# Shaping a minibinder for a Burkholderia metallo-endopeptidase

A glutamate in a His-Glu-x-x-His motif, the hallmark of many zinc proteases, marks the site considered here. The target is a lysine-specific metallo-endopeptidase domain-containing protein from Burkholderia, possibly just one domain of it.

Target sequence: MISIWRVPMTTSSQPSVSLDGPPICPNMTDSAFRKRILELRDEAVEITLRRRMELTRWNPATEARVIEWFGSANIDTRRRLTSGLDALARVMANLGPRNFVRIGSDADRATGCLPNMKHLDAVVAHVCRPDTATHTIAINLPFCSLPERSAGNLSSQQLTIVHECAHFADTFDAGDHPAAYGRWACAQFAKRYPGIAIGNADNIAWFILAR

Starting minibinder, 77 residues: NPDENGYPYPKIENKGKEVVKELRDEGYSHDEIKAILLEILEELLEMEDDSEEREIAIWIITEALNILPDIVEEEEQ

Co-folded model of the target and the binder:
Amino acid sequence: MISIWRVPMTTSSQPSVSLDGPPICPNMTDSAFRKRILELRDEAVEITLRRRMELTRWNPATEARVIEWFGSANIDTRRRLTSGLDALARVMANLGPRNFVRIGSDADRATGCLPNMKHLDAVVAHVCRPDTATHTIAINLPFCSLPERSAGNLSSQQLTIVHECAHFADTFDAGDHPAAYGRWACAQFAKRYPGIAIGNADNIAWFILAR
Amino acid sequence: NPDENGYPYPKIENKGKEVVKELRDEGYSHDEIKAILLEILEELLEMEDDSEEREIAIWIITEALNILPDIVEEEEQ
Repeated sequence: MISIWRVPMTTSSQPSVSLDGPPICPNMTDSAFRKRILELRDEAVEITLRRRMELTRWNPATEARVIEWFGSANIDTRRRLTSGLDALARVMANLGPRNFVRIGSDADRATGCLPNMKHLDAVVAHVCRPDTATHTIAINLPFCSLPERSAGNLSSQQLTIVHECAHFADTFDAGDHPAAYGRWACAQFAKRYPGIAIGNADNIAWFILAR
Repeated sequence: NPDENGYPYPKIENKGKEVVKELRDEGYSHDEIKAILLEILEELLEMEDDSEEREIAIWIITEALNILPDIVEEEEQ
């Protein structure tokens, strides 16, 4: 069965030479995709730097936000956030068009990590945690149907960029917990597991992006 | 094992919507649905089983809980 998530461009188009290979998302050119993703990235960097400045000006609102997303505002949490946000902003600011590749492409495989095969068809994106050399972000078809930005409790393309970058060993080195995806779920996870939430990529992304 | 994060959207979102719809069709109110889903989630989290089935169930239930406020907004229109 053919799904809308397959890339049928070469089967439905005139057979001409594709100079850039198959598009990352079937509903747009790679040029349009890259323009969109870099615009979302630029905004995410700005917001991340704003959150970082709030940690410097530490006031009751900042403390409340840290507790909301991580369950505590103790010295270890604050230290990890300060260094992690600095690193995350730097990594995201240095992303270019070449950092975003198709899942399963030669560039994705060259990172030395295999995709998570258990849930590959459900995976939105993935990174190789130890890949601090290329910071390659592999995009899968489900990413293409996400809204650009989160308006409620559910993910977005922008949230995914921040989430994936939080996995890199030179940012937060964060993991994933199955109960901690989505705005509401992450806030509950922080209450339930305050010592663990700071290590969850989606909690970090919502801390940055949630309004 | 490098952490190969995957955000299982939209497949998981669709399953979450199906769960909420089924409970609505059985006549449960919004607050009852939330309570049922929270009870199920707590039971899943307390299980010592690390099976893939448990992990998927947790994802589906948490996505249903994330969706729930949006469904209330649609009903009021």

Every structure here is a model, and every outcome is computed from the modeled interface rather than measured. Each trial modifies the best design so far and is compared with it.

## Trial 1

What happens when the binder takes Tyr7→Glu in a loop and Glu42→Val in helix 2?

Prediction: The pair scores far below the start and is dropped. Originally, Tyr7 rests against the target's Val124, Ser155 and Tyr181, while Glu42 forms a salt bridge with its Arg192. The variant cannot be placed reliably on the target. Losing aromatic packing, the charge pair or both could be responsible.

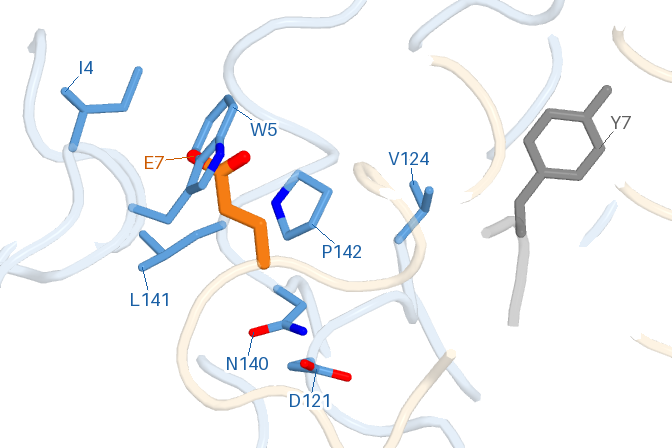
Tyr7→Glu, overlaid on the earlier pose, with the old side chain gray, the new one orange and target residues including Asp121, Val124 and Pro142 blue. Dashes in these pictures mark polar contacts in a single prediction; the text counts only contacts that most of the models share.

## Trial 2

How does the binder fare with Glu4→Gln in its strand and Tyr9→Ser in the following loop?

Prediction: The calculation favors the pair, and both substitutions are carried forward. Glu4 lies against target Asn116, whereas Gln4 meets the target's Cys113, Pro115 and His126 and hydrogen-bonds to His126 and the Leu114 backbone. Tyr9 only grazes target Ala122, but Ser9 hydrogen-bonds to the target backbone at Asp121 and Ala122 and nestles against Ala122, Val123 and Pro142.

Binder Asp3 and Asn5 also gain hydrogen bonds, while Leu45 and Glu55 lose packing. A small polar side chain may let the loop sit closer, though neither substitution can be credited alone.

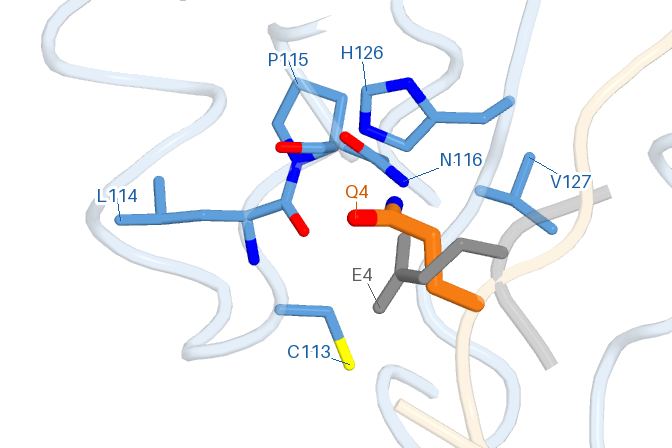
Glu4→Gln, with target Cys113, Leu114, Pro115, Asn116 and His126.

## Trial 3

What does Leu65→Phe do in the binder's helix 3?

Prediction: It is predicted to be damaging, so leucine stays. Leu65 packs against target Trp184, and with phenylalanine no dependable bound arrangement emerges. Pairing aromatic rings can be favorable, but this spot may lack room for a larger, rigid side chain.

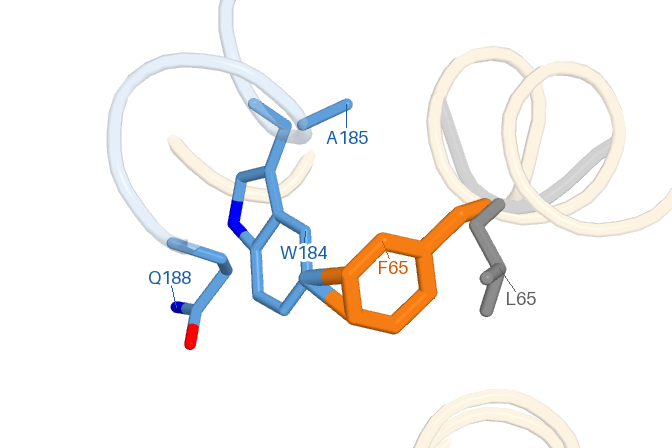
Leu65→Phe, with target Trp184, Ala185 and Gln188.

## Trial 4

How does the binder's loop respond to Pro8→Tyr?

Prediction: The variant scores about level with the best design so far and is not kept. Pro8 contacts target Tyr181, while Tyr8 contacts target Val123. Binder Trp59 gains a hydrogen bond as Asp3 and Gln4 give some up, so gains and losses may cancel.

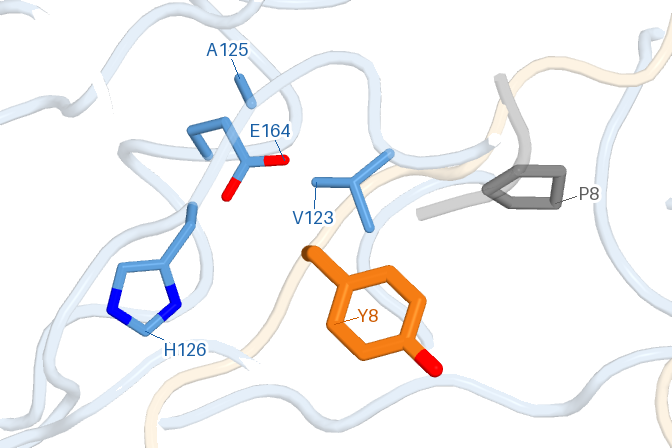
Pro8→Tyr, with the old binder overlaid on the new pose beside target Val123, Ala125, His126 and Glu164.

## Trial 5

What follows from Glu13→Trp in the binder's helix 1?

Prediction: The computed effect is neutral, and glutamate remains. Glu13 touches target Leu154, and the larger indole instead reaches target Leu146 and Ser155. Binder Asn5 trades its hydrogen bond to target Asp176 for a backbone bond to Val127. This looks like an exchange of comparable contacts.

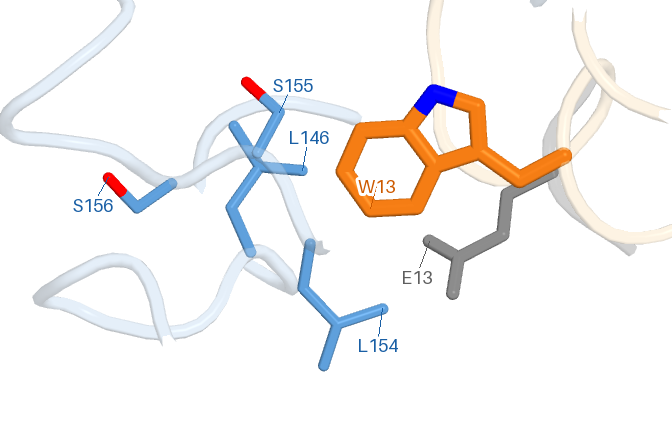
Glu13→Trp, with target Leu146, Leu154, Ser155 and Ser156.

## Trial 6

What is the effect of Leu65→Tyr in the binder's helix 3?

Prediction: It is strongly disfavored by the calculation and is discarded. Where leucine sits against target Trp184, tyrosine leaves the binder without a trustworthy placement. As with phenylalanine, ring bulk is a plausible cause, and burying a hydroxyl might add to the cost.

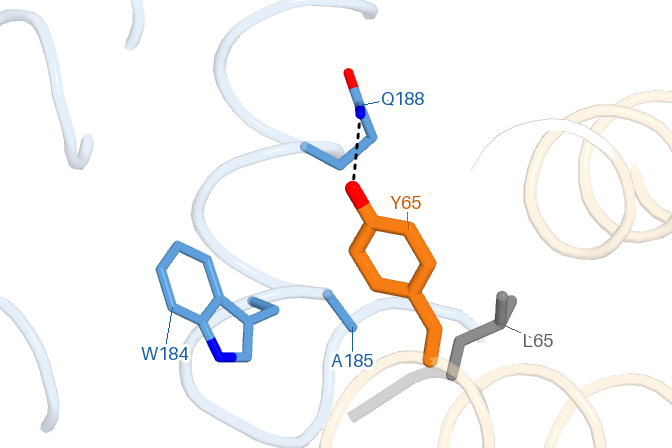
Leu65→Tyr, with target Trp184, Ala185 and Gln188.

## Trial 7

How does Lys11→Leu, in the binder's helix 1, compare?

Prediction: It is predicted to be tolerated, without a gain, so lysine stays. Lys11 packs against target Asp121 and forms a salt bridge with it, while leucine hardly reaches it. The bridge apparently adds little, as is common when water competes for the charges.

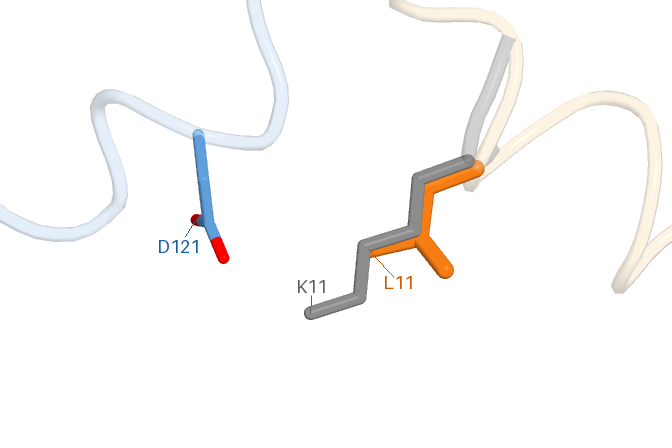
Lys11→Leu, with target Asp121.

## Trial 8

What comes of Glu53→Asp in the binder's helix 3?

Prediction: The design scores about the same, and the substitution is set aside. Glu53 forms a salt bridge with target Lys118. Aspartate keeps the charge but is shorter and makes no lasting contact, suggesting that this bridge is dispensable too.

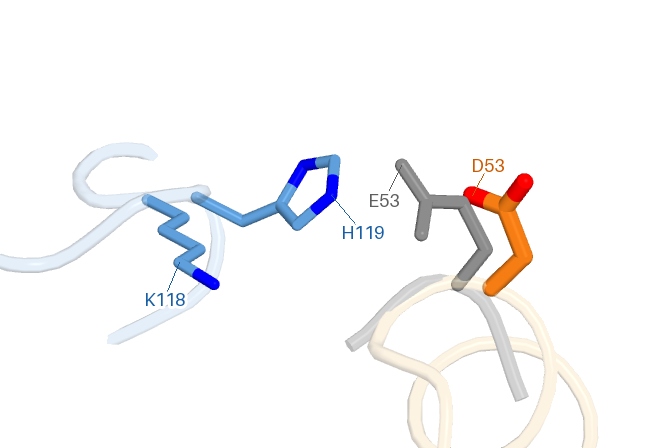
Glu53→Asp, with target Lys118 and His119.

## Trial 9

What if the same helix takes both Glu53→Gln and Glu55→Gly?

Prediction: The predicted effect is negative, and neither is kept. The bridge to target Lys118 and Glu55's faint contact with target Pro178 disappear, as do hydrogen bonds from binder Asn5 and Glu52. Since trial 8 loses that bridge harmlessly, suspicion falls on glycine, which tends to destabilize helices, but it is not tested alone.

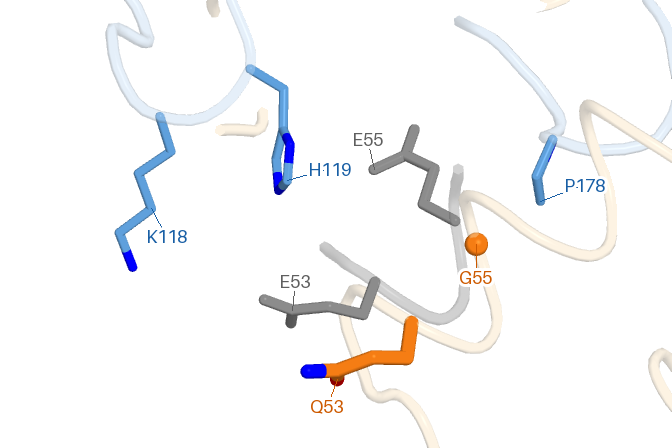
Glu53→Gln and Glu55→Gly, with target Lys118, His119 and Pro178.

## Trial 10

Where does Glu55→Leu, also in helix 3, leave the binder?

Prediction: It scores above the best design so far and is carried forward. Glutamate only brushes target Pro178, whereas leucine packs against it. A nonpolar, helix-friendly side chain probably suits the proline ring better. The gain comes despite binder Asp3 losing target Arg129 and Pro130, and Gln4 losing target Pro115.

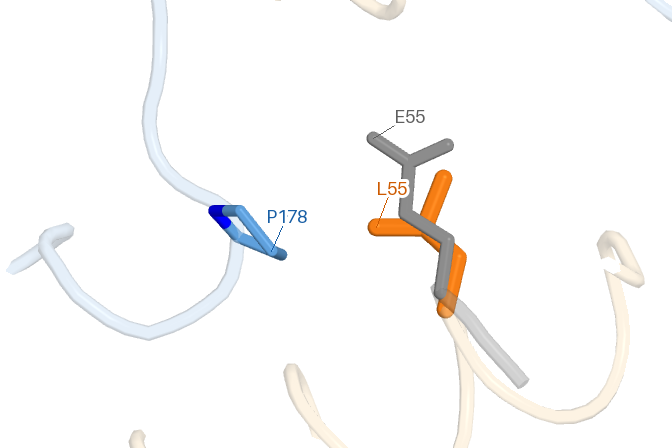
Glu55→Leu, with target Pro178.

## Trial 11

What does Pro69→Met do farther along the binder's helix 3?

Prediction: It is predicted to be highly advantageous and is kept. Both side chains contact target Trp184. Elsewhere, binder Pro2 and Asp3 make backbone hydrogen bonds to target Arg129, and Asp3 regains target Pro130. These contacts do not fully explain so large a gain. Flexible methionine may fit the indole better, and removing proline may steady the helix.

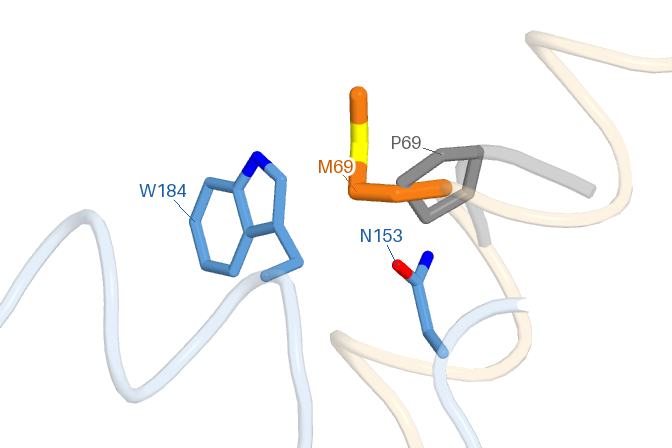
Pro69→Met, with target Asn153 and Trp184.

## Trial 12

How do Gln4→Ser in the binder's strand and Pro8→Tyr in its loop fare together?

Prediction: The calculation shows no clear preference, so neither is adopted. Ser4 still touches target His126 but gives up glutamine's hydrogen bond to it and packing with target Leu114 and Pro115, bonding instead to the Ala125 backbone. Tyr8, like proline, lies against target Tyr181. These positions seem to accept alternative arrangements.

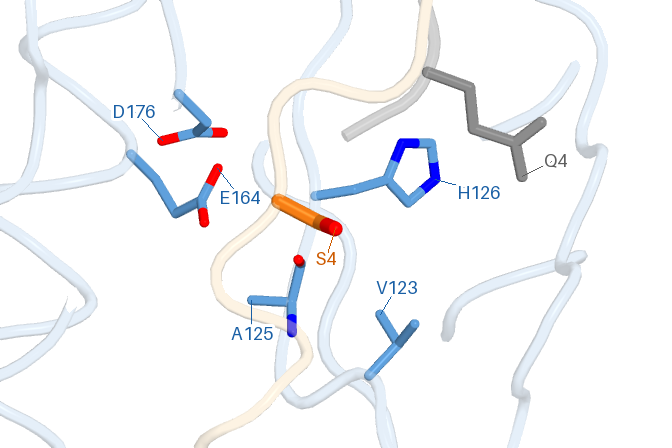
Gln4→Ser, with the old binder overlaid on the new pose beside target Val123, Ala125 and His126.

## Trial 13

What results from Pro10→Leu in the binder's helix 1?

Prediction: The predicted effect is negligible, and proline stays. Packing moves from the target's Pro142 and Leu146 to its Ser145. The binder's N-terminal segment loses hydrogen bonds to target Arg129 and His126 but bonds to Asn116, apparently an even trade.

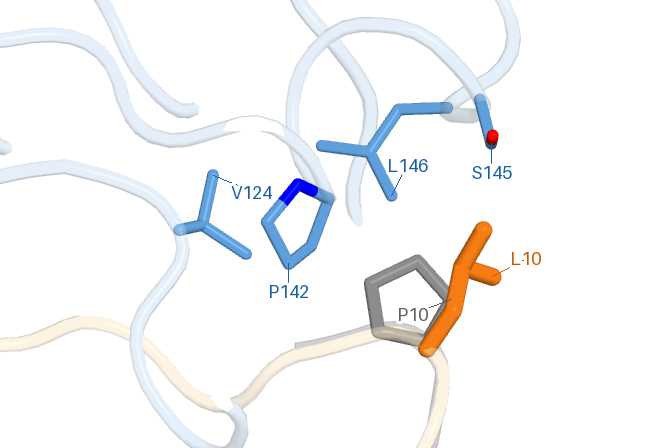
Pro10→Leu, with target Val124, Pro142, Ser145 and Leu146.

## Trial 14

How does the binder's strand take Asp3→Tyr?

Prediction: The variant scores on a par with the best design so far and is not retained. Asp3 pairs with the backbone of target Arg129 and touches Pro130. Tyrosine instead lies against the target's Cys113, Leu114, Pro115 and His126. Its broad ring may compensate for the lost hydrogen bonding.

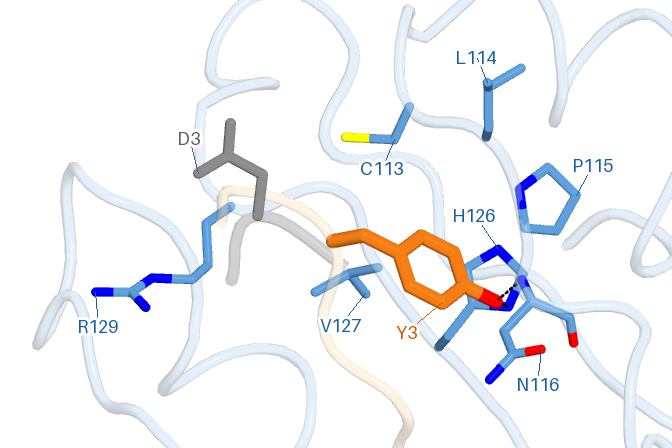
Asp3→Tyr, with target Cys113, Leu114, Pro115, His126 and Arg129.

## Trial 15

What happens with Tyr7→Arg in the binder's loop and Glu13→Trp in helix 1?

Prediction: The predicted effect is positive, and both are kept. Arg7 preserves tyrosine's contacts with target Ser155, Leu159 and His163 and its backbone bond to Val124. It loses target Ala125 and Tyr181 but turns a hydrogen bond with Asp202 into a salt bridge. Trp13 keeps target Leu154 and adds Leu146, Pro147 and Ser155.

Trp13 alone is neutral in trial 5, which hints at a role for arginine. That trial uses an earlier design, however, so either substitution or their combination could be responsible.

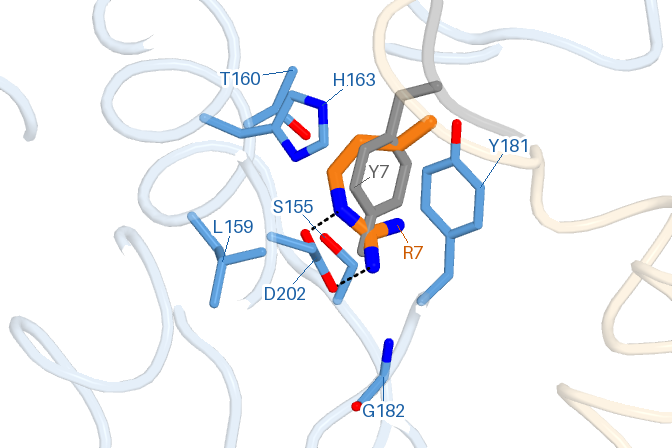
Tyr7→Arg, with target Ser155, Leu159, His163, Tyr181 and Asp202.

## What the target wants

The best design overall comes from trial 15 and scores far above the start. It carries Glu4→Gln, Tyr7→Arg, Tyr9→Ser, Glu13→Trp, Glu55→Leu and Pro69→Met.

Final sequence: NPDQNGRPSPKIWNKGKEVVKELRDEGYSHDEIKAILLEILEELLEMEDDSEERLIAIWIITEALNILMDIVEEEEQ

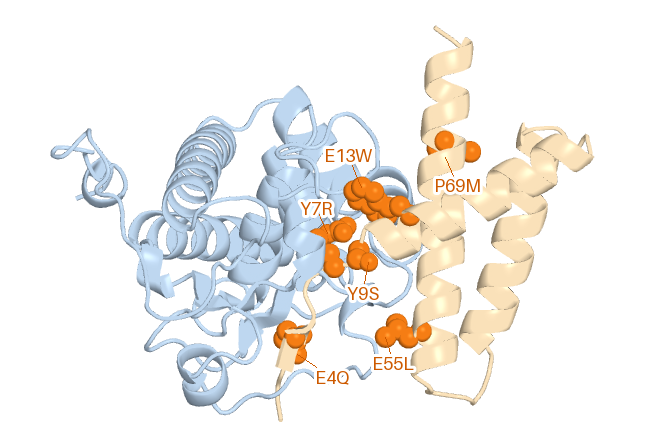
The final complex, with the target pale blue, the binder pale orange and side chains that differ from the start as orange spheres.

Along binder helix 3, the predictions favor nonpolar, nonaromatic side chains at 55, 65 and 69: leucine against target Pro178, and leucine and methionine against target Trp184. Binder Trp59 packs against target Tyr181, and Asn66 hydrogen-bonds to the nearby target backbone, though neither position is varied.

In the binder's loop and helix 1, the predictions favor a small hydrogen-bonding residue at 9, a long cation at 7 reaching target Asp202, and a broad ring at 13. Each arrives in a paired substitution, as does Gln4, so individual credit is uncertain. The strand's partners shift between models, with Gln4 finally pairing with target Val127, so its exact contacts deserve less trust. The salt bridges from binder positions 11 and 53 appear optional.

The calculations argue against phenylalanine or tyrosine at binder position 65, Glu7 combined with Val42, and Gln53 combined with Gly55.